# Side-chain substitutions in a minibinder against a HipA domain-containing protein

The surface this binder covered was mostly helical, a mix of nonpolar and charged side chains with a few loops contributing. It belonged to a HipA domain-containing protein from Bacteroidales, and the binder was a small protein of 81 residues.

Target sequence: MDLPENFKQYIIKFKEPDDSPTTEIEMIYSEMAAAAGINMMPCFLKEIDGRNHFVTERFDHKNGEKIFSQTLAAIMPGADDYMKPCWIADTLRLPQEDKDQIFIRMVFNYVAGISDDHNKNISFIMDKTGAWRLSPAYDVMFTANAWENSSAHIHSMGVMGKRSALTTRDFVNFAEDFVEEPEKKILQVFML

Starting binder: DDDDDDDDEEIERLLRRLRRRKRRRGRRARRMLARDPSDFREARDILFSAFERIFSVFSLEIRNPDASRAELLAALRAALA

In silico complex, binder last:
Amino acid sequence: MDLPENFKQYIIKFKEPDDSPTTEIEMIYSEMAAAAGINMMPCFLKEIDGRNHFVTERFDHKNGEKIFSQTLAAIMPGADDYMKPCWIADTLRLPQEDKDQIFIRMVFNYVAGISDDHNKNISFIMDKTGAWRLSPAYDVMFTANAWENSSAHIHSMGVMGKRSALTTRDFVNFAEDFVEEPEKKILQVFML
Amino acid sequence: DDDDDDDDEEIERLLRRLRRRKRRRGRRARRMLARDPSDFREARDILFSAFERIFSVFSLEIRNPDASRAELLAALRAALA
């Protein structure tokens, strides 16, 4: 059975039975990421019986058909530095917009303290013509352990070998041959 | 000249305090939402404010490349207020 044109499919993350506010926190971080210029799928909270569930539109389905997708972890097992998705972006000939998104996501994750930025949280999608794109961002939230753990400032993905205490200079150096006008992008993203 | 070393140590100390404050505000927002999810807007404002404070310090060198260590210290102290 063919699905209607413009059919949308969603992922629901249910509120935990223990009333942990993980769904509300994910919604807040998704709003912050979107305000920073990160490409996010539409998302919202859906209240059912007084409980807020996190709902997001899937990026890997269109009109009921699956869009081929692969995580960074699947393409390059053990990738642990933001330089790796940049290399993949060049190899797969991603447009400049997607390269800029990798940079913006990296800066946001470090400044916002999203230290569980592991290689399963970056994905690439391919259309039927074989053209590759960076997927929209997902799982943008500060984990509960990060707030209780004083060493949670050490990131899963490094920036040219550094995993903490990055400066503006480190981000600009990372962007040298990859991103146009990196200082301007940093300022635009963080001037809320 | 010894003042530069003292300033660097103080800057690092204030940065650690700013990160601890961000974690405390994150915990406050989490507790607020756990008690009453209808406080979503207030919890969001707490988190956005903590985010803005971090951004203001992080981007200082871009906004003012000639900033002195004294100006950086003043910005850190203001962000911690």

All the structures and binding effects here were computed, and none was measured.

At the start, the binder's first helix lay against target residues including P21 and W147. Its second helix ran past the target's I28, E31 and M32 toward V111, F190 and L187. Each mutant was compared with the baseline, meaning the best design up to that point.

## L47I

For predicted binding to the target, L47I was very harmful. In the binder's second helix, L47 had rested against the target's I28, and with isoleucine the binder could not be placed with confidence. Isoleucine is the same size but branches next to the backbone, which may have spoiled the fit or strained the helix.

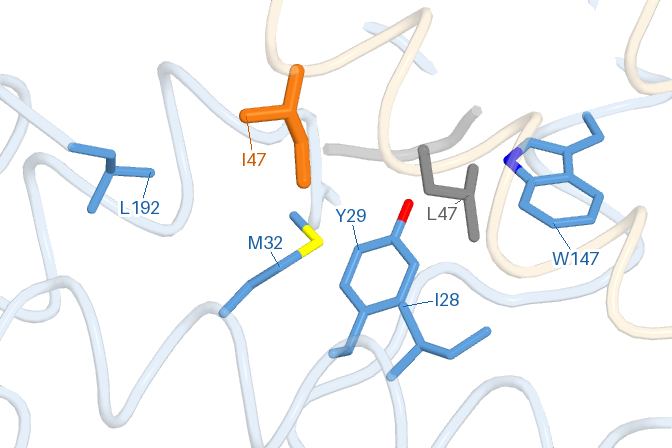
L47I overlaid on the baseline pose, with the old side chain in gray, the new one in orange, and target residues including I28, M32 and W147 in blue. Dashes in these pictures mark polar contacts in a single prediction; the text follows the consensus of the predictions, so the two can differ.

## R27F and F51M

Set against the baseline, the R27F and F51M mutant was predicted to be far inferior. R27, in the first helix, had touched the target's W147 and E148 and hydrogen-bonded to the W147 backbone. F51, in the second, had sat among the target's M32, F108, A112 and L192. No reliable pose emerged, and losing either the hydrogen-bond donor or the ring at 51 could have been responsible.

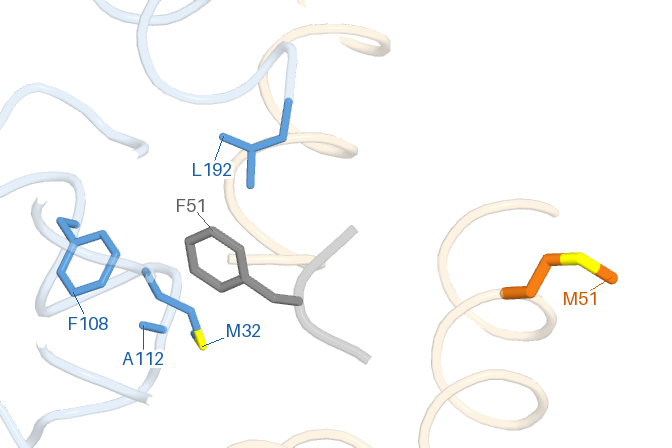
F51M overlaid on the baseline pose, among target residues M32, F108, A112 and L192.

## F48V

As I read the prediction, F48V was a heavy loss for binding. F48 had reached from the second helix across the target's E31 and M32, whereas the mutant had no well-defined placement. Valine was probably too short to cover that surface, and it is also a poor helix former.

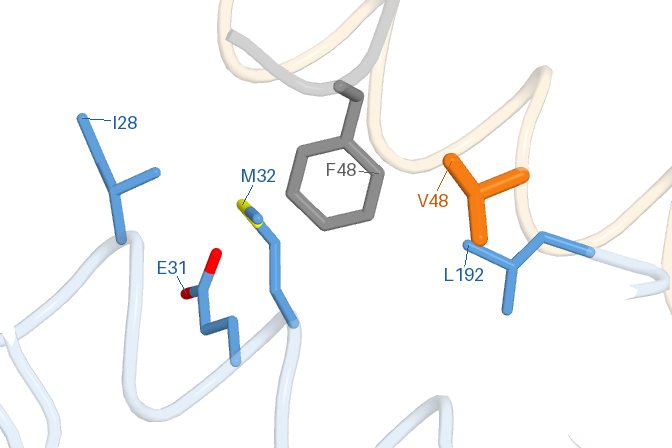
F48V overlaid on the baseline pose, beside target residues I28, E31, M32 and L192.

## S59A

Introducing S59A raised the binder's predicted affinity, and this mutant became the baseline. Serine and alanine alike only grazed the target's L187, so direct contact explained little. Alanine favors helices and may have steadied the second one. Along that helix, binder L47 gained the target's W147, F51 gained F190, and F55 traded V111 for L187, while F58 lost F190.

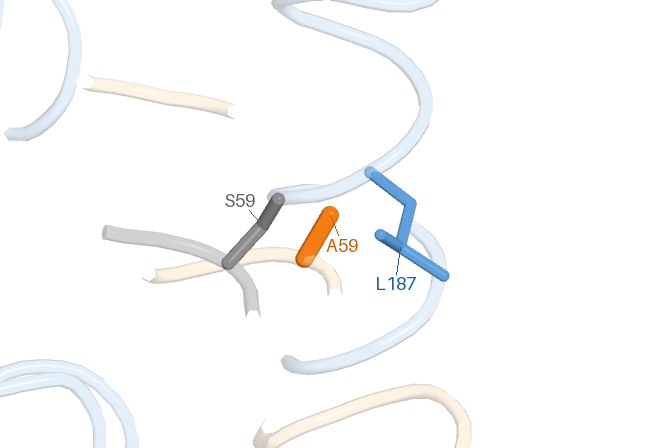
S59A next to the target's L187.

## R23M and F51I

After R23M and F51I, modelled binding was sharply reduced, with no dependable pose. The first helix's R23 had lain against the target's W147 and S150, while binder F51 had touched M32, F108, V111, A112 and F190. Isoleucine may have filled that nonpolar site poorly, but its effect could not be separated from the loss of the arginine.

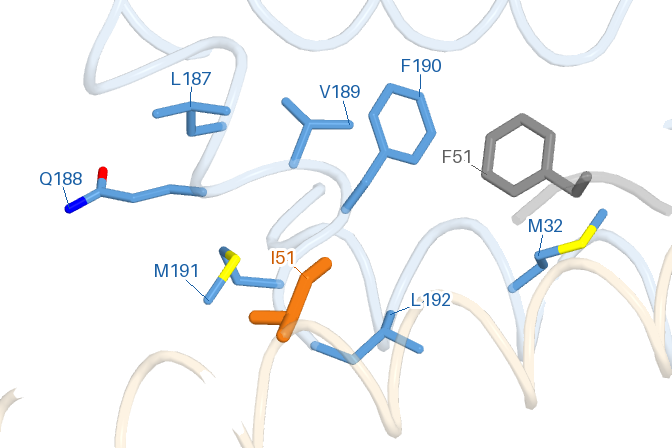
F51I overlaid on the baseline pose, near target residues M32, V189, F190 and L192.

## F40E

The predicted effect of F40E was strongly negative. Early in the second helix, F40 had nestled against the target's E24, M27, I28, E31 and L45. Glutamate removed the ring and put a negative charge at a site flanked by two target glutamates, a plausible reason why no convincing complex formed in the model.

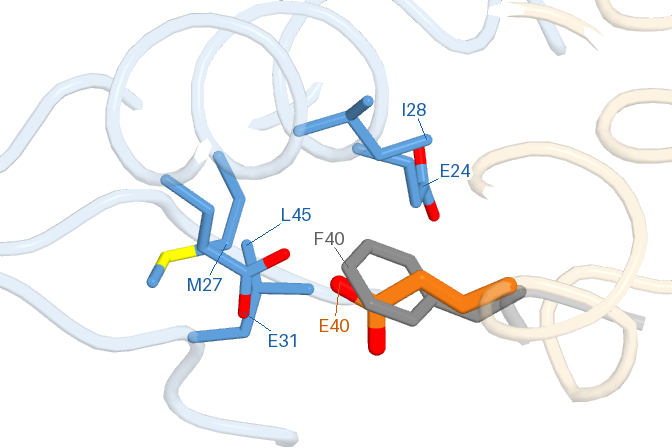
F40E with target residues E24, M27, I28, E31 and L45.

## I62E and R63Y

For computed binding, I62E with R63Y was highly damaging, leaving the pose uncertain. Late in the second helix, I62 had fitted among the target's T168, E183, I186 and L187, and binder R63 had also leaned on L187. Glutamate seemed ill suited to a partly nonpolar site with an acid of its own, though the tyrosine may have contributed.

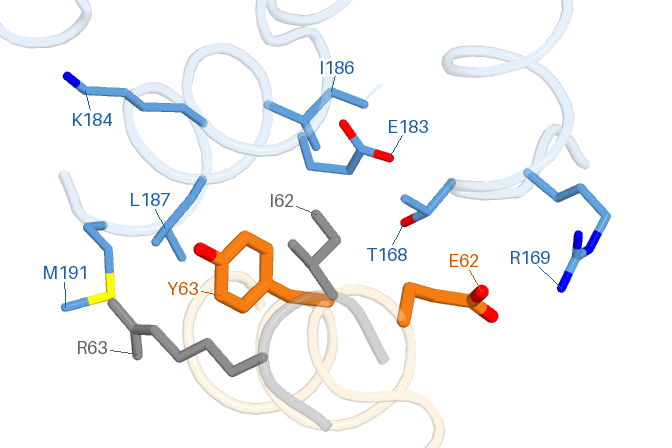
I62E and R63Y near target residues T168, E183, I186 and L187.

## R23K and L33R

Compared with the baseline, the R23K and L33R mutant was expected to bind far more weakly. Binder R23 had contacted the target's W147 and S150, and L33, also in the first helix, had covered P21 and E24. Lysine lacks the flat group that lets arginine stack on tryptophan, while arginine at 33 replaced compact nonpolar packing with a long charged chain. Either could have mattered, and there was no trustworthy pose to inspect.

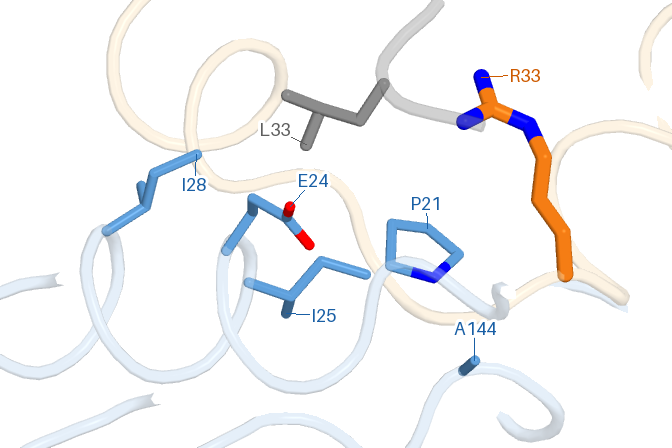
L33R overlaid on the baseline pose, near target residues P21, E24 and I25.

## L33H and F55I

To my eye, L33H with F55I was a major predicted loss, and the binder's position was again unresolved. Histidine made the binder more polar where L33 had met the target's P21 and E24. Isoleucine removed the second-helix ring that had touched the target's L187 and F190. Neither substitution was tested alone.

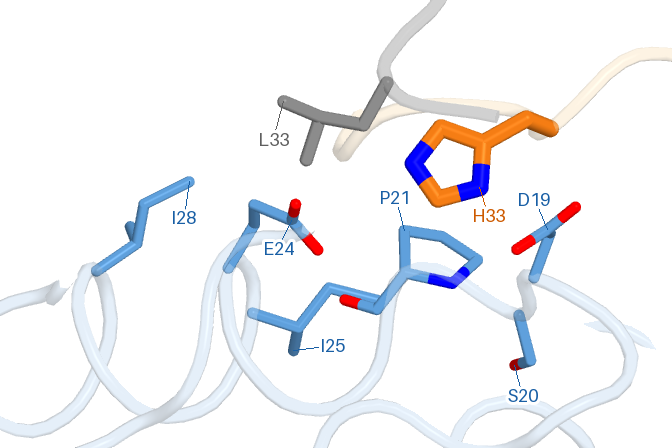
L33H overlaid on the baseline pose, near target residues P21, E24, I25 and I28.

## R30L and F40R

Introducing R30L and F40R greatly lowered predicted affinity and left no credible pose. From the first helix, R30 had packed against the target's P21, I25 and W147, hydrogen-bonded to the A144 backbone and formed a salt bridge with E148. A leucine side chain could make neither polar interaction. F40R also took the ring away from the target's M27, I28 and L45, so both were plausible culprits.

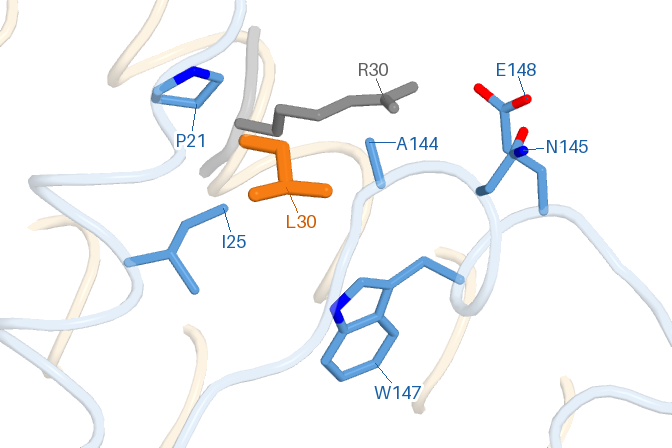
R30L with target residues P21, I25, A144, W147 and E148.

## D45A and F58L

The modelled effect of D45A with F58L was positive, and both second-helix substitutions were carried forward. Position 45 had no stable target contact before or after. Binder F58 had touched the target's V111, T167, T168 and F171, whereas leucine touched F190.

Elsewhere, binder F48 gained the target's I28, F55 regained V111, and F51 exchanged F108 and V111 for Y29, while K22 lost a hydrogen bond to the A112 backbone. Leucine may have let the helix settle differently, or alanine may have stabilized it.

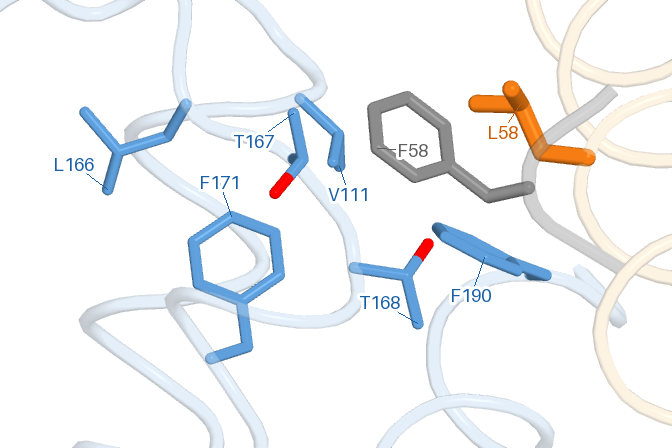
F58L among target residues V111, T167, T168, F171 and F190.

## F51W

Predicted binding after F51W was much reduced. Tryptophan kept the target's M32, A112 and L192 and swapped Y29 for V111. However, binder F48 lost the target's I28 and E31, and A59 lost F190. The larger ring seemed to fit only at the expense of packing elsewhere along the helix.

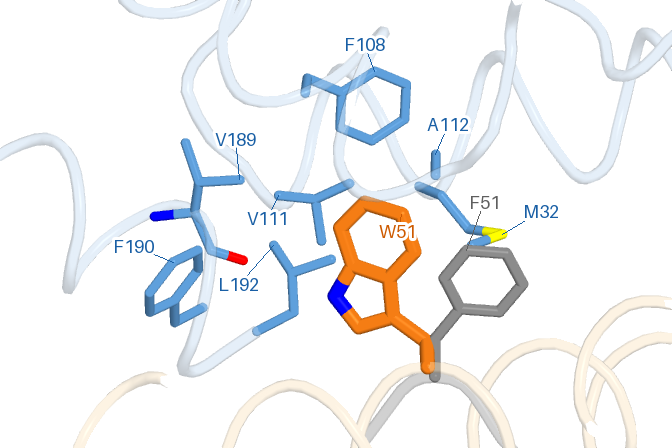
F51W among target residues M32, V111, A112 and L192.

## F40Y

For predicted binding, F40Y was beneficial, and it joined the baseline. Tyrosine preserved the ring's contacts with the target's E24, M27, I28 and L45 and added a hydrogen bond to E31. Its hydroxyl probably suited this site by giving the acid a partner without sacrificing nonpolar packing, something glutamate could not have done.

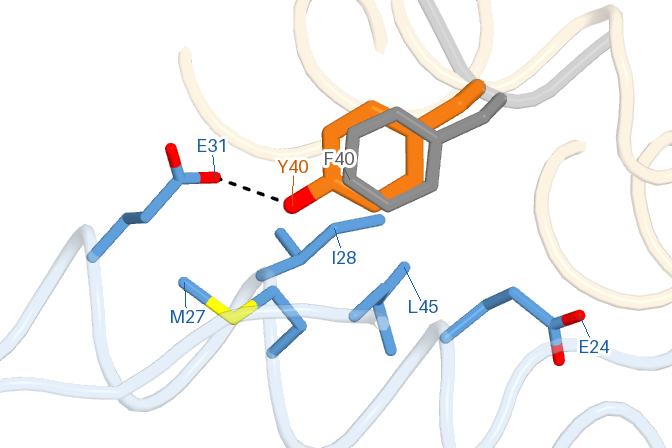
F40Y with target residues E24, M27, I28, E31 and L45.

## Y40L and I62V

Set against the new baseline, the Y40L and I62V mutant was inferior in computed binding. Leucine at 40 lost the target's M27 and the hydrogen bond to E31. Valine at 62 kept the target's T168, E183 and L187 but no longer reached I186. Both side chains were nonpolar but shorter, suggesting that reach mattered at one or both sites.

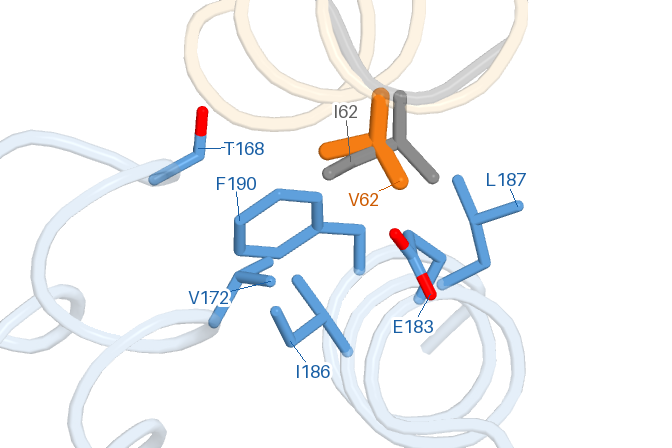
I62V near target residues T168, E183, I186 and L187.

## G26V and P37Y

The way I saw it, G26V with P37Y was a large loss in predicted binding. Binder G26, in the first helix, and P37, in the following loop, had only brushed the target. Valine now pressed on the target's W147, and tyrosine on E24, L45 and N52.

Meanwhile, binder R23 lost its packing on W147, R27 lost its hydrogen bond to that residue's backbone, and Y40 lost the target's M27. The added bulk may have displaced more useful contacts, and removing proline may have loosened the loop.

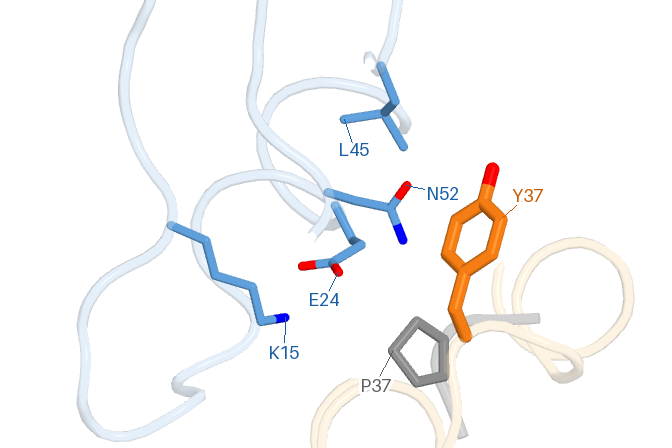
P37Y with target residues K15, E24, L45 and N52.

## G26Q

Introducing G26Q lowered the expected affinity. Where glycine had skimmed the target's W147, glutamine hydrogen-bonded to Y29 and touched F142. Binder R23 and L47 gained the target's H153 and M32, respectively, but F48 lost I28 and R27 again lost its bond to the W147 backbone. Both mutants at 26 broke that bond, hinting that glycine allowed the helix to approach closely.

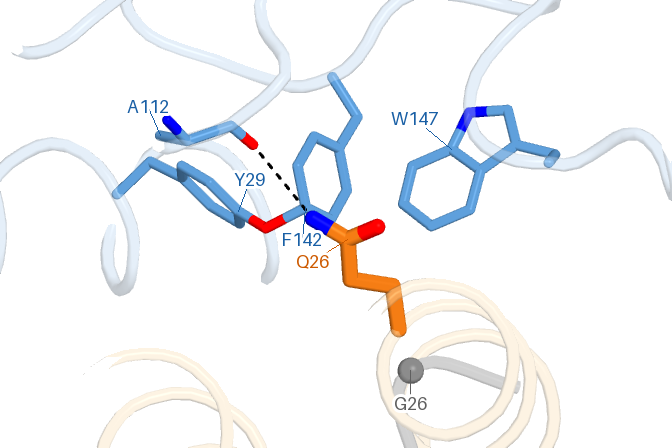
G26Q among target residues Y29, A112, F142 and W147.

## F51H and F55M

With F51H and F55M, predicted binding improved, and both entered the baseline. Histidine kept the target's M32, gave up Y29 and A112, touched L192, and hydrogen-bonded to the backbone of V189 and F190. Methionine retained the target's V111 and F190 but not L192. Binder K22 also gained a hydrogen bond to the target's V111 backbone, while F48 reached L192 and S56 reached M191.

A compact polar ring may have suited the exposed backbone, with flexible methionine adapting beside it, though the credit belonged to the pair.

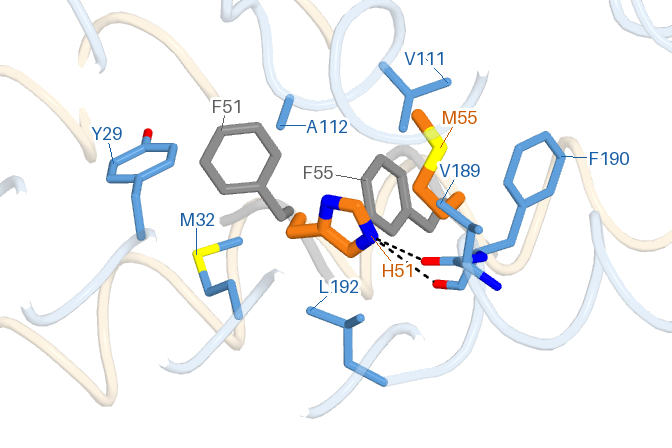
F51H and F55M with target residues M32, V111, V189, F190 and L192.

## K22L

The computed effect of K22L was negative. In the first helix, leucine replaced lysine's hydrogen bond to the target's V111 backbone with packing on A112. Binder E12 and L15 gained the target's A165, and R19 bonded to the Y110 backbone. These additions apparently failed to compensate, as binder H51 also lost its F190 hydrogen bond and L192 contact, and S56 lost M191.

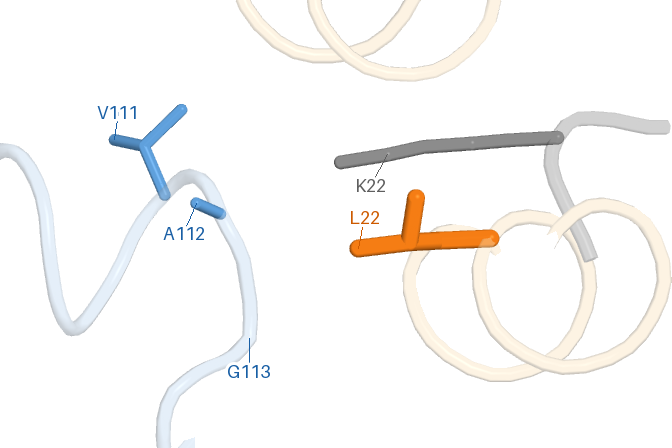
K22L beside target residues V111, A112 and G113.

## The design with F40Y, D45A, F51H, F55M, F58L and S59A

The best design was the baseline established by F51H and F55M, carrying six substitutions, all in the second helix. It was predicted to bind far better than the starting binder, and its interface was modelled with confidence.

Final binder: DDDDDDDDEEIERLLRRLRRRKRRRGRRARRMLARDPSDYREARAILFSAHERIMSVLALEIRNPDASRAELLAALRAALA

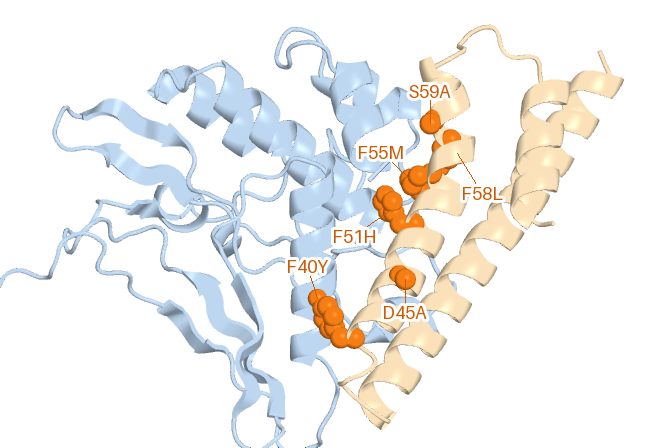
The whole final complex, with the target in pale blue, the binder in pale orange, and side chains that differ from the start as orange spheres.

## What this target wanted from a binder

Along the binder's second helix, the predictions favored closely fitted side chains: leucine at 47 against the target's I28 and W147, phenylalanine at 48 over M32, and isoleucine at 62 reaching I186 and L187. They also favored rings that could both pack and hydrogen-bond, namely tyrosine at 40 beside the target's E31 and, together with methionine at 55, histidine at 51 beside the V189 and F190 backbone. Alanine was preferred at 59, as was the pairing of alanine at 45 with leucine at 58.

In the first helix, the predictions favored keeping lysine at 22 for the target's V111 backbone, arginines at 23, 27 and 30 around W147 and E148, glycine at 26, and leucine at 33 over P21. The evidence for those arginines and that leucine came only from double mutants.

The clearest things to avoid, by these predictions, were negative charge at 40, isoleucine at 47, valine at 48, tryptophan at 51, leucine at 22 and extra bulk at 26. New contacts tended not to pay when they cost the binder its hydrogen bonds to the target's backbone at W147 or F190.